The binder covers a mostly helical face of a YfcL family protein from Vibrionaceae, where aliphatic and aromatic side chains surround small glycine and alanine residues, with acidic groups along one edge. The binder is a 121-residue nanobody, numbered sequentially rather than by an antibody convention. All structures and binding outcomes here are computed, not measured.

Target sequence: MILDYEQKLLGYLDSLIDSADDDALFAAGYLSGHITLSISYCEEHNLTTVDAVDEQVYSSLIEAQKELTPRDCELVLELWNSAKQAVLA

Starting nanobody: EVQLVESGGGLVKPGGSLRLSCAASGFTSSDLTMAWFRQAPGKEREFVSAIILGRAIRYVDSVKGRFTISRDNAKNSLYLQMNSLRAEDTAVYYCAAGGISGMLPEMIDYWGQGTLVTVSS

Predicted starting complex, target first:
């Protein structure tokens, strides 16, 4: 169920906040927002699989890249990959 | 009741400076994310700058090095110092509060009414 997936992803990101430096705090907050919006999109369109959520999150982040510096883009994408791996384990 | 009231907008020539203020009331948390957004005619509201959870400062790339965000917790106020202004900075500037990211308008809890900045010869 994609809401379980969302909870695991957001829980991982929340676990990072207390020890986060400013770059990590930015990336965690930014990514959390995109995950939340992507889950809402998937629910609205009856997309119910983890793969569909992953595709939507990645698409959402790529579309947003022009508003970020190249470094901030890397931080967010690297964190997204880490969050996916953490939830798989 | 949460209120955000922007001020400091006006007409300025290219290369000039303005300082925007946002007076906040109805909350006093220094940890709340606060941000500036702007909306040019015919465009969607776009992120300008944020102080995320009272700590992390971010800017949209086009204003980095020219704009400075700051917050005075004692006055419960957010500021945006805008230097080296360009015609493309012309927009209504909005103060925003809430949300974790501060950069996604769909995640913002509270908006001000806006203050107009016009950069023109």
């Amino acid at each position: 169920m994609i809401l379980d997936y969302e909870q695991k992803l957001l829980g991982y990101l929340d676990s990072l906040i207390d020890s986060a430096d400013d770059d990590a705090l930015f990336a965690a907050g930014y990514l959390s927002g995109h995950i939340t919006l992507s889950i809402s999109y998937c629910e609205e369109h009856n997309l119910t699989t983890v793969d569909a959520v992953d595709e939507q999150v990645y698409s959402s982040l790529i579309e947003a890249q022009k508003e970020l510096t190249p470094r901030d883009c890397e931080l967010v994408l690297e964190l997204w990959n880490s969050a996916k791996q953490a939830v798989l384990a | 009741e949460v209120q955000l009231v922007e001020s400091g907008g006006g007409l300025v020539k290219p290369g000039g400076s303005l300082r925007l203020s946002c007076a906040a009331s109805g909350f006093t948390s220094s940890d709340l994310t606060m941000a500036w957004f702007r909306q040019a005619p015919g465009k969607e509201r776009e992120f300008v700058s944020a102080i995320i959870l009272g700590r992390a400062i971010r800017y949209v790339d086009s204003v980095k090095g020219r704009f400075t965000i700051s917050r005075d917790n004692a006055k419960n106020s957010l500021y945006l110092q805008m230097n080296s202004l360009r015609a493309e900075d012309t927009a209504v500037y909005y103060c925003a509060a809430g949300g974790i990211s501060g950069m996604l308008p769909e995640m913002i809890d509270y908006w001000g009414q806006g203050t107009l900045v016009t950069v023109s010869s």

In the starting model, the nanobody's CDR2 meets target L25, F26 and nearby aspartates, while CDR3 follows the target helix from F26 to L37. Each candidate is built on and compared with the reference, the best design so far, which is initially the starting nanobody.

With L104D, predicted binding weakens sharply. In the reference, this CDR3 leucine lies against target Y30, G33 and H34, whereas the mutant cannot be placed reliably on the target. Burying a carboxylate where a nonpolar side chain sat is probably costly.

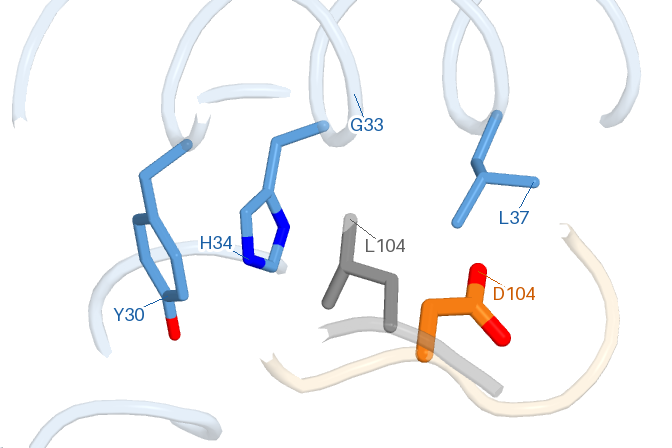
L104D, overlaid on the reference pose, with the old side chain gray, the new one orange and target Y30, G33, H34 and L37 blue. Only one of the repeated predictions is pictured each time, with dashes for its possible hydrogen bonds; a bond that most other predictions lack is treated as absent in the text.

The pair R55V and M107T is a large loss for predicted binding. R55 in CDR2 normally hydrogen-bonds to the backbone of target A20 and rests on L25, and M107 in CDR3 covers target T36 and L37. Both replacements are short and β-branched and may lack the reach, but no dependable complex emerges and their effects cannot be separated.

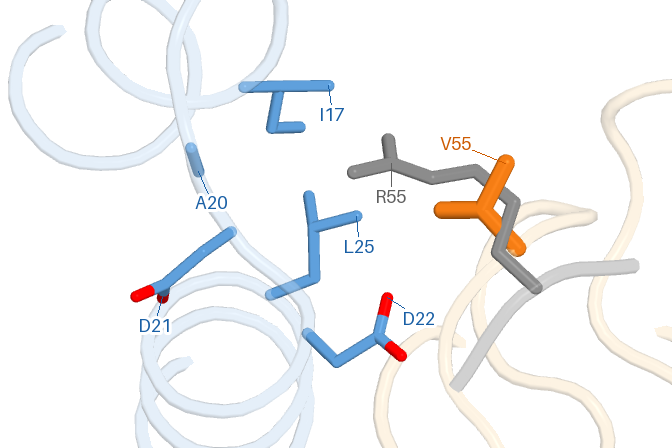
R55V beside target I17, A20, D22 and L25.

Combining I52L with M107N moves computed binding downward. The reference uses I52 in CDR2 to contact target F26, and M107 to contact target T36 and L37. The mutant's placement is uncertain, and either the altered branching at 52 or the shorter, polar side chain at 107 could be responsible.

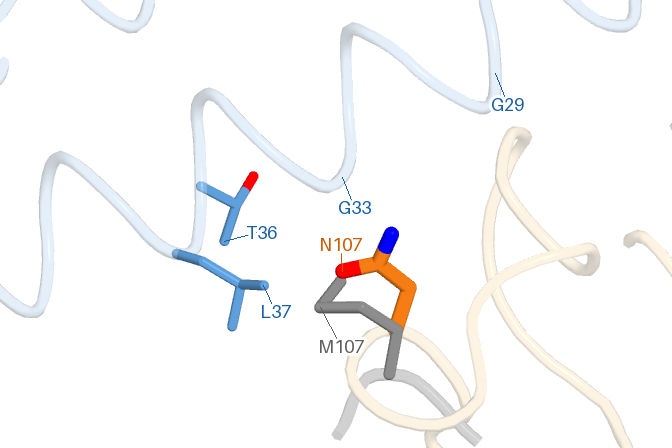
M107N beside target G29, G33, T36 and L37.

Within the binder, A56R and R58W together greatly decrease predicted affinity. In the reference CDR2, A56 sits against target D22 and L25, while R58 lies on target F26 and forms salt bridges with D23 and D72. The candidate has no well-defined binding mode, which could reflect crowding at 56, lost charge pairing at 58, or both.

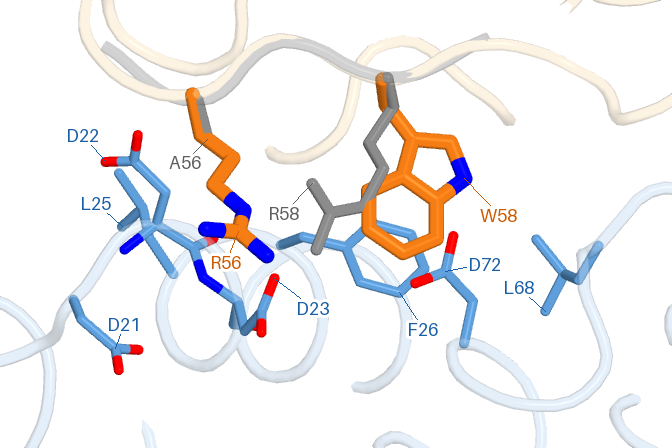
A56R and R58W, overlaid on the reference pose, among target D22, D23, L25, F26 and D72.

For the A56H variant, modelled binding strength shrinks markedly. An imidazole replaces the methyl group that fits against target D22 and L25, and the nanobody no longer takes up a reliable position. This single mutation suggests that the site has little spare room.

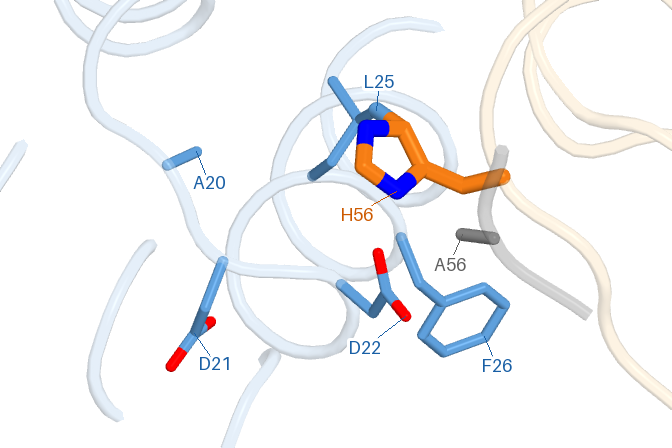
A56H beside target A20, D21, D22 and L25.

The double change R58Y and S101P hurts predicted binding. Tyrosine cannot reproduce the arginine's salt bridges to target D23 and D72. S101 in CDR3 only grazes target G29 and Y30, but proline could restrict the loop's shape. Without a trustworthy model of the complex, neither explanation can be preferred.

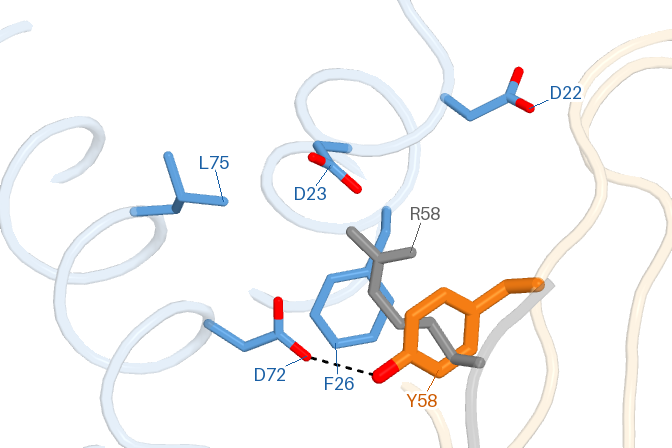
R58Y beside target D23, F26 and D72.

With L104T, binding is predicted to weaken. Threonine puts a shorter, hydroxyl-bearing side chain where leucine meets target Y30, G33 and H34, and the binding mode becomes uncertain. Reduced size or added polarity could each account for this.

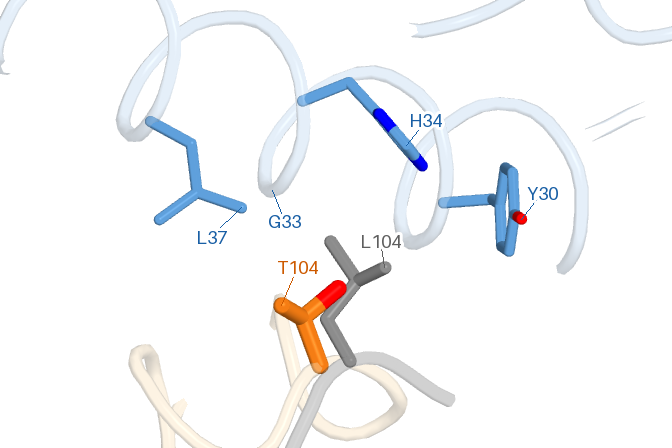
L104T beside target Y30, G33, H34 and L37.

R55N is a loss for computed binding. The arginine extends over target L25 and hydrogen-bonds to the backbone of A20. Asparagine can also donate hydrogen bonds but may be too short to serve both roles, although the mutant is not placed well enough to confirm this.

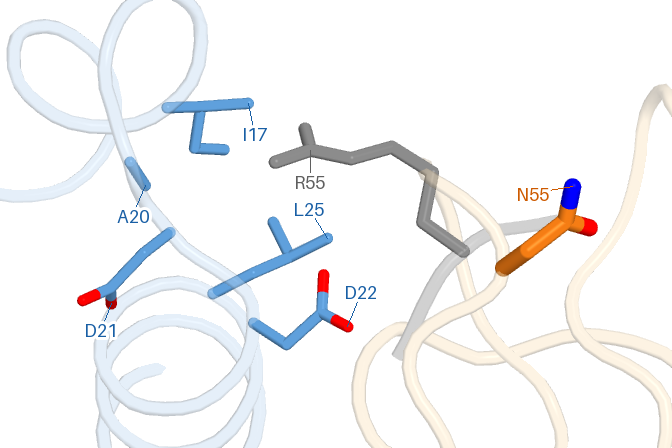
R55N, overlaid on the reference pose, near target I17, A20 and L25.

For G102S with M107A, the predicted direction of binding is downward. G102 in CDR3 makes no persistent contact with the target, though its flexibility may matter to the loop. Alanine at 107 removes most of the side chain that covers target T36 and L37. The resulting complex is poorly defined, and either mutation may contribute.

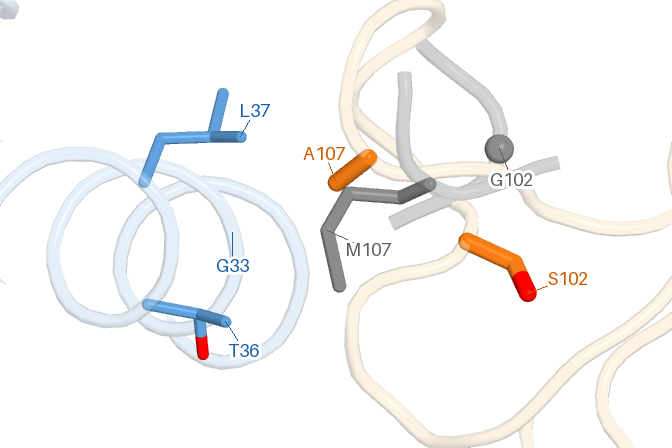
G102S and M107A with target G33, T36 and L37.

The L104V change increases the binder's predicted affinity. Valine keeps the contact with target Y30 but gives up G33 and H34. Elsewhere, binder S101 gains hydrogen bonds to the backbone of target G29 and G33, and binder I52 reaches target L25, so the smaller residue may let CDR3 settle against the helix. Because the similarly sized threonine fares worse, nonpolar character seems to matter more here than length. This candidate becomes the reference.

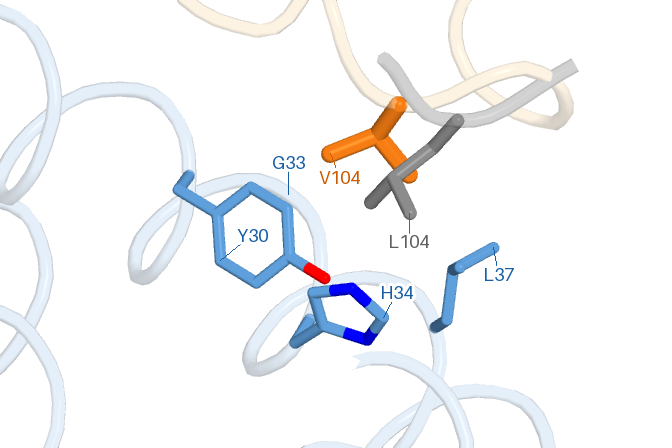
L104V beside target Y30, G33, H34 and L37.

For the variant adding R58W and M107L, expected binding strength falls steeply. W58 contacts target F26 and L68 and hydrogen-bonds to D72, but the salt bridges to D23 and D72 are gone. L107 touches target G33, T36 and L37, as methionine does. Binder V104 loses target Y30, while binder L53 and I100 pick up target I17 and A28, respectively. Lost charge pairing is a plausible cost, but this candidate does not isolate it.

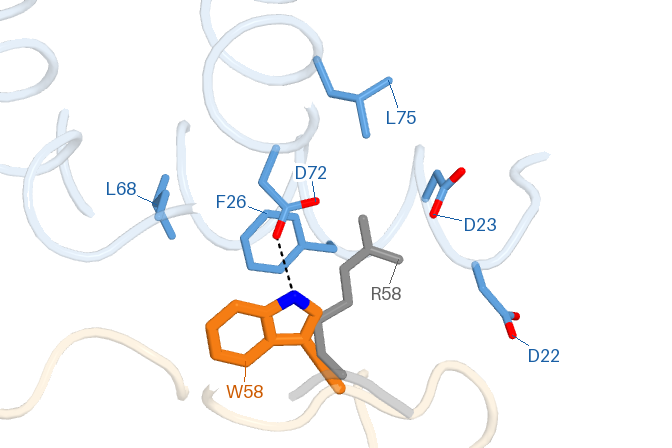
R58W beside target D23, F26, L68 and D72.

The M107N change alone hurts modelled binding. Asparagine stays on target G33 and hydrogen-bonds to its backbone, but leaves T36 and L37. Binder S101 also loses its hydrogen bonds to the target backbone. New CDR3 contacts with target A28, S32 and G33 apparently do not compensate.

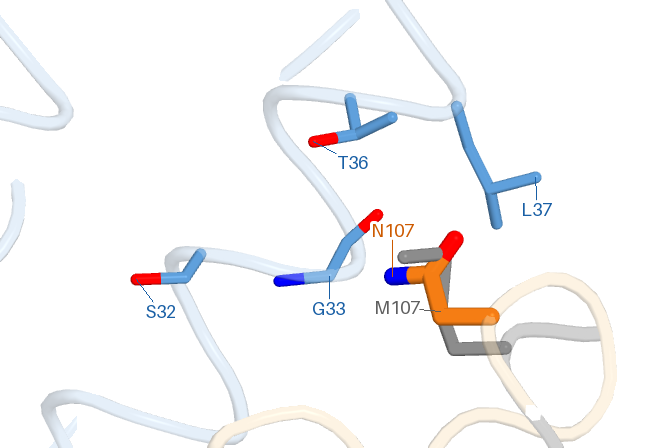
M107N beside target S32, G33, T36 and L37.

With M107L alone, predicted binding weakens greatly. Leucine retains methionine's partners, target G33, T36 and L37, so its own contacts do not explain the drop. Its branched shape may disturb the loop: binder S101 and M103 lose their hold on target G29, V104 trades target Y30 for G33 and L37, and I100 gains target A28. The earlier loss from R58W with M107L therefore need not come from the tryptophan.

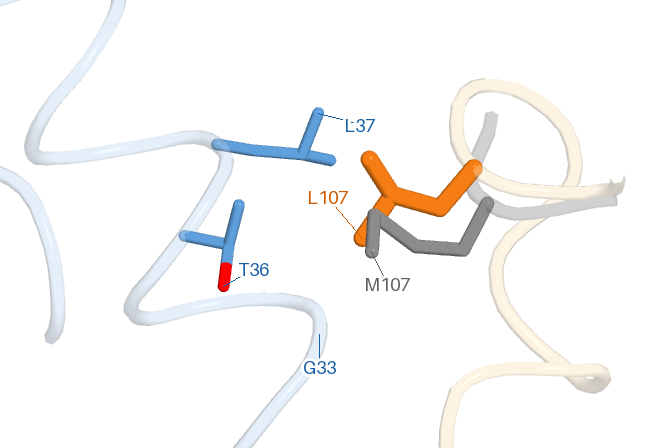
M107L beside target G33, T36 and L37.

I100A is roughly binding-neutral in the prediction. This CDR3 isoleucine contacts target I17 and G29, which alanine only brushes, and binder M103 also loses target G29. The isoleucine seems to contribute little overall. The reference is unchanged and keeps I100.

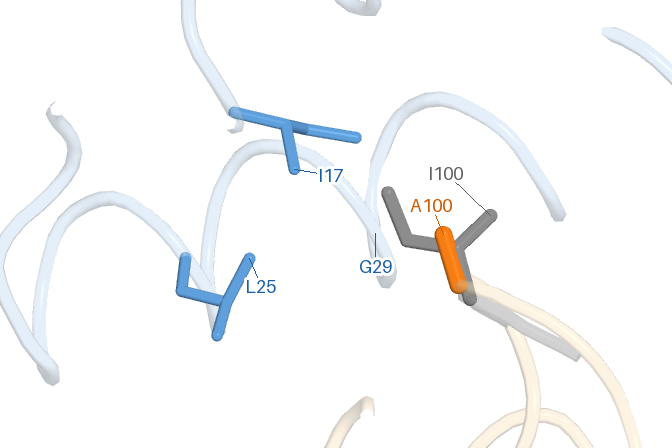
I100A beside target I17, L25 and G29.

Together, I100F and V104L send computed binding strongly upward. Where isoleucine meets only target I17 and G29, phenylalanine spreads across L13, I17, L25, A28, G29 and S32. The restored L104 again covers target Y30, G33 and H34, and binder L53 gains target I17. This candidate differs from the starting nanobody only by I100F and is also predicted to bind far better than that design, which credits the phenylalanine. Its ring probably fills a shallow hydrophobic hollow over target A28 and G29. Both mutations pass into the new reference.

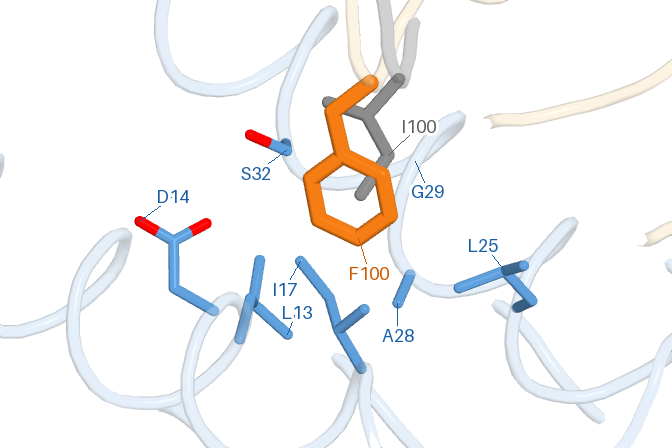
I100F among target L13, I17, L25, A28, G29 and S32.

Introducing A56R and M107H into the binder greatly decreases its predicted affinity. The reference has A56 against target D22 and L25, and M107 along target G33, T36 and L37, but the mutant finds no reliable placement. The result agrees with earlier losses from enlarging A56 or replacing M107, without showing which dominates.

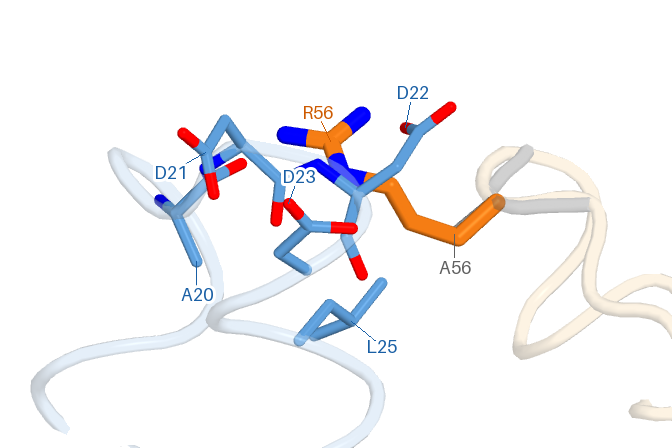
A56R, overlaid on the reference pose, near target D21, D22, D23 and L25.

For M107L in the F100 background, modelled binding strength shrinks sharply. Leucine again touches the same target residues as methionine, G33, T36 and L37, and the only contact lost is between binder F100 and target L13. That hardly explains so large an effect, though methionine's flexible, unbranched chain may fit the helix more closely. The mutation is not retained.

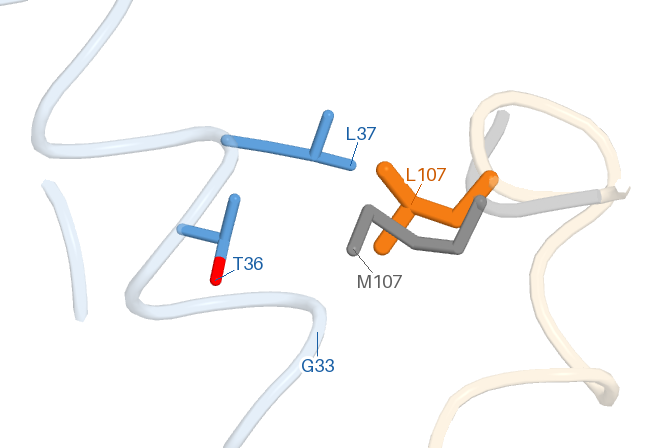
M107L with target G33, T36 and L37.

The best design overall is the starting nanobody with I100F alone, position 104 having returned to leucine. Its interface is modelled with confidence, and its predicted binding is far better than at the start.

Final sequence: EVQLVESGGGLVKPGGSLRLSCAASGFTSSDLTMAWFRQAPGKEREFVSAIILGRAIRYVDSVKGRFTISRDNAKNSLYLQMNSLRAEDTAVYYCAAGGFSGMLPEMIDYWGQGTLVTVSS

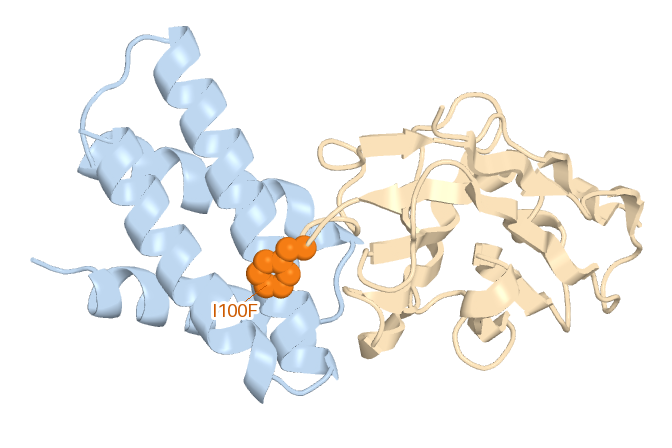
The final complex, with the target pale blue, the binder pale orange and the I100F side chain as orange spheres.

Against this target, the predictions favor a CDR3 that lays nonpolar side chains along the helical face. They call for phenylalanine at binder position 100, between target L13, I17 and L25, and methionine at 107, over target G33, T36 and L37. Position 104 suits leucine or valine against target Y30; valine does better alongside I100 but is untested with F100. Hydrogen bonds from binder S101 to the target backbone accompany both improvements.

In CDR2, the predictions favor a long arginine at 55 to reach the backbone around target A20, and a small alanine at 56. Binder R58 pairs with target D23 and D72 and seems worth keeping, although it is never mutated alone. They disfavor polar or charged residues at 104, bulk at 56, shorter side chains at 55, and replacement of M107, even by the seemingly conservative leucine.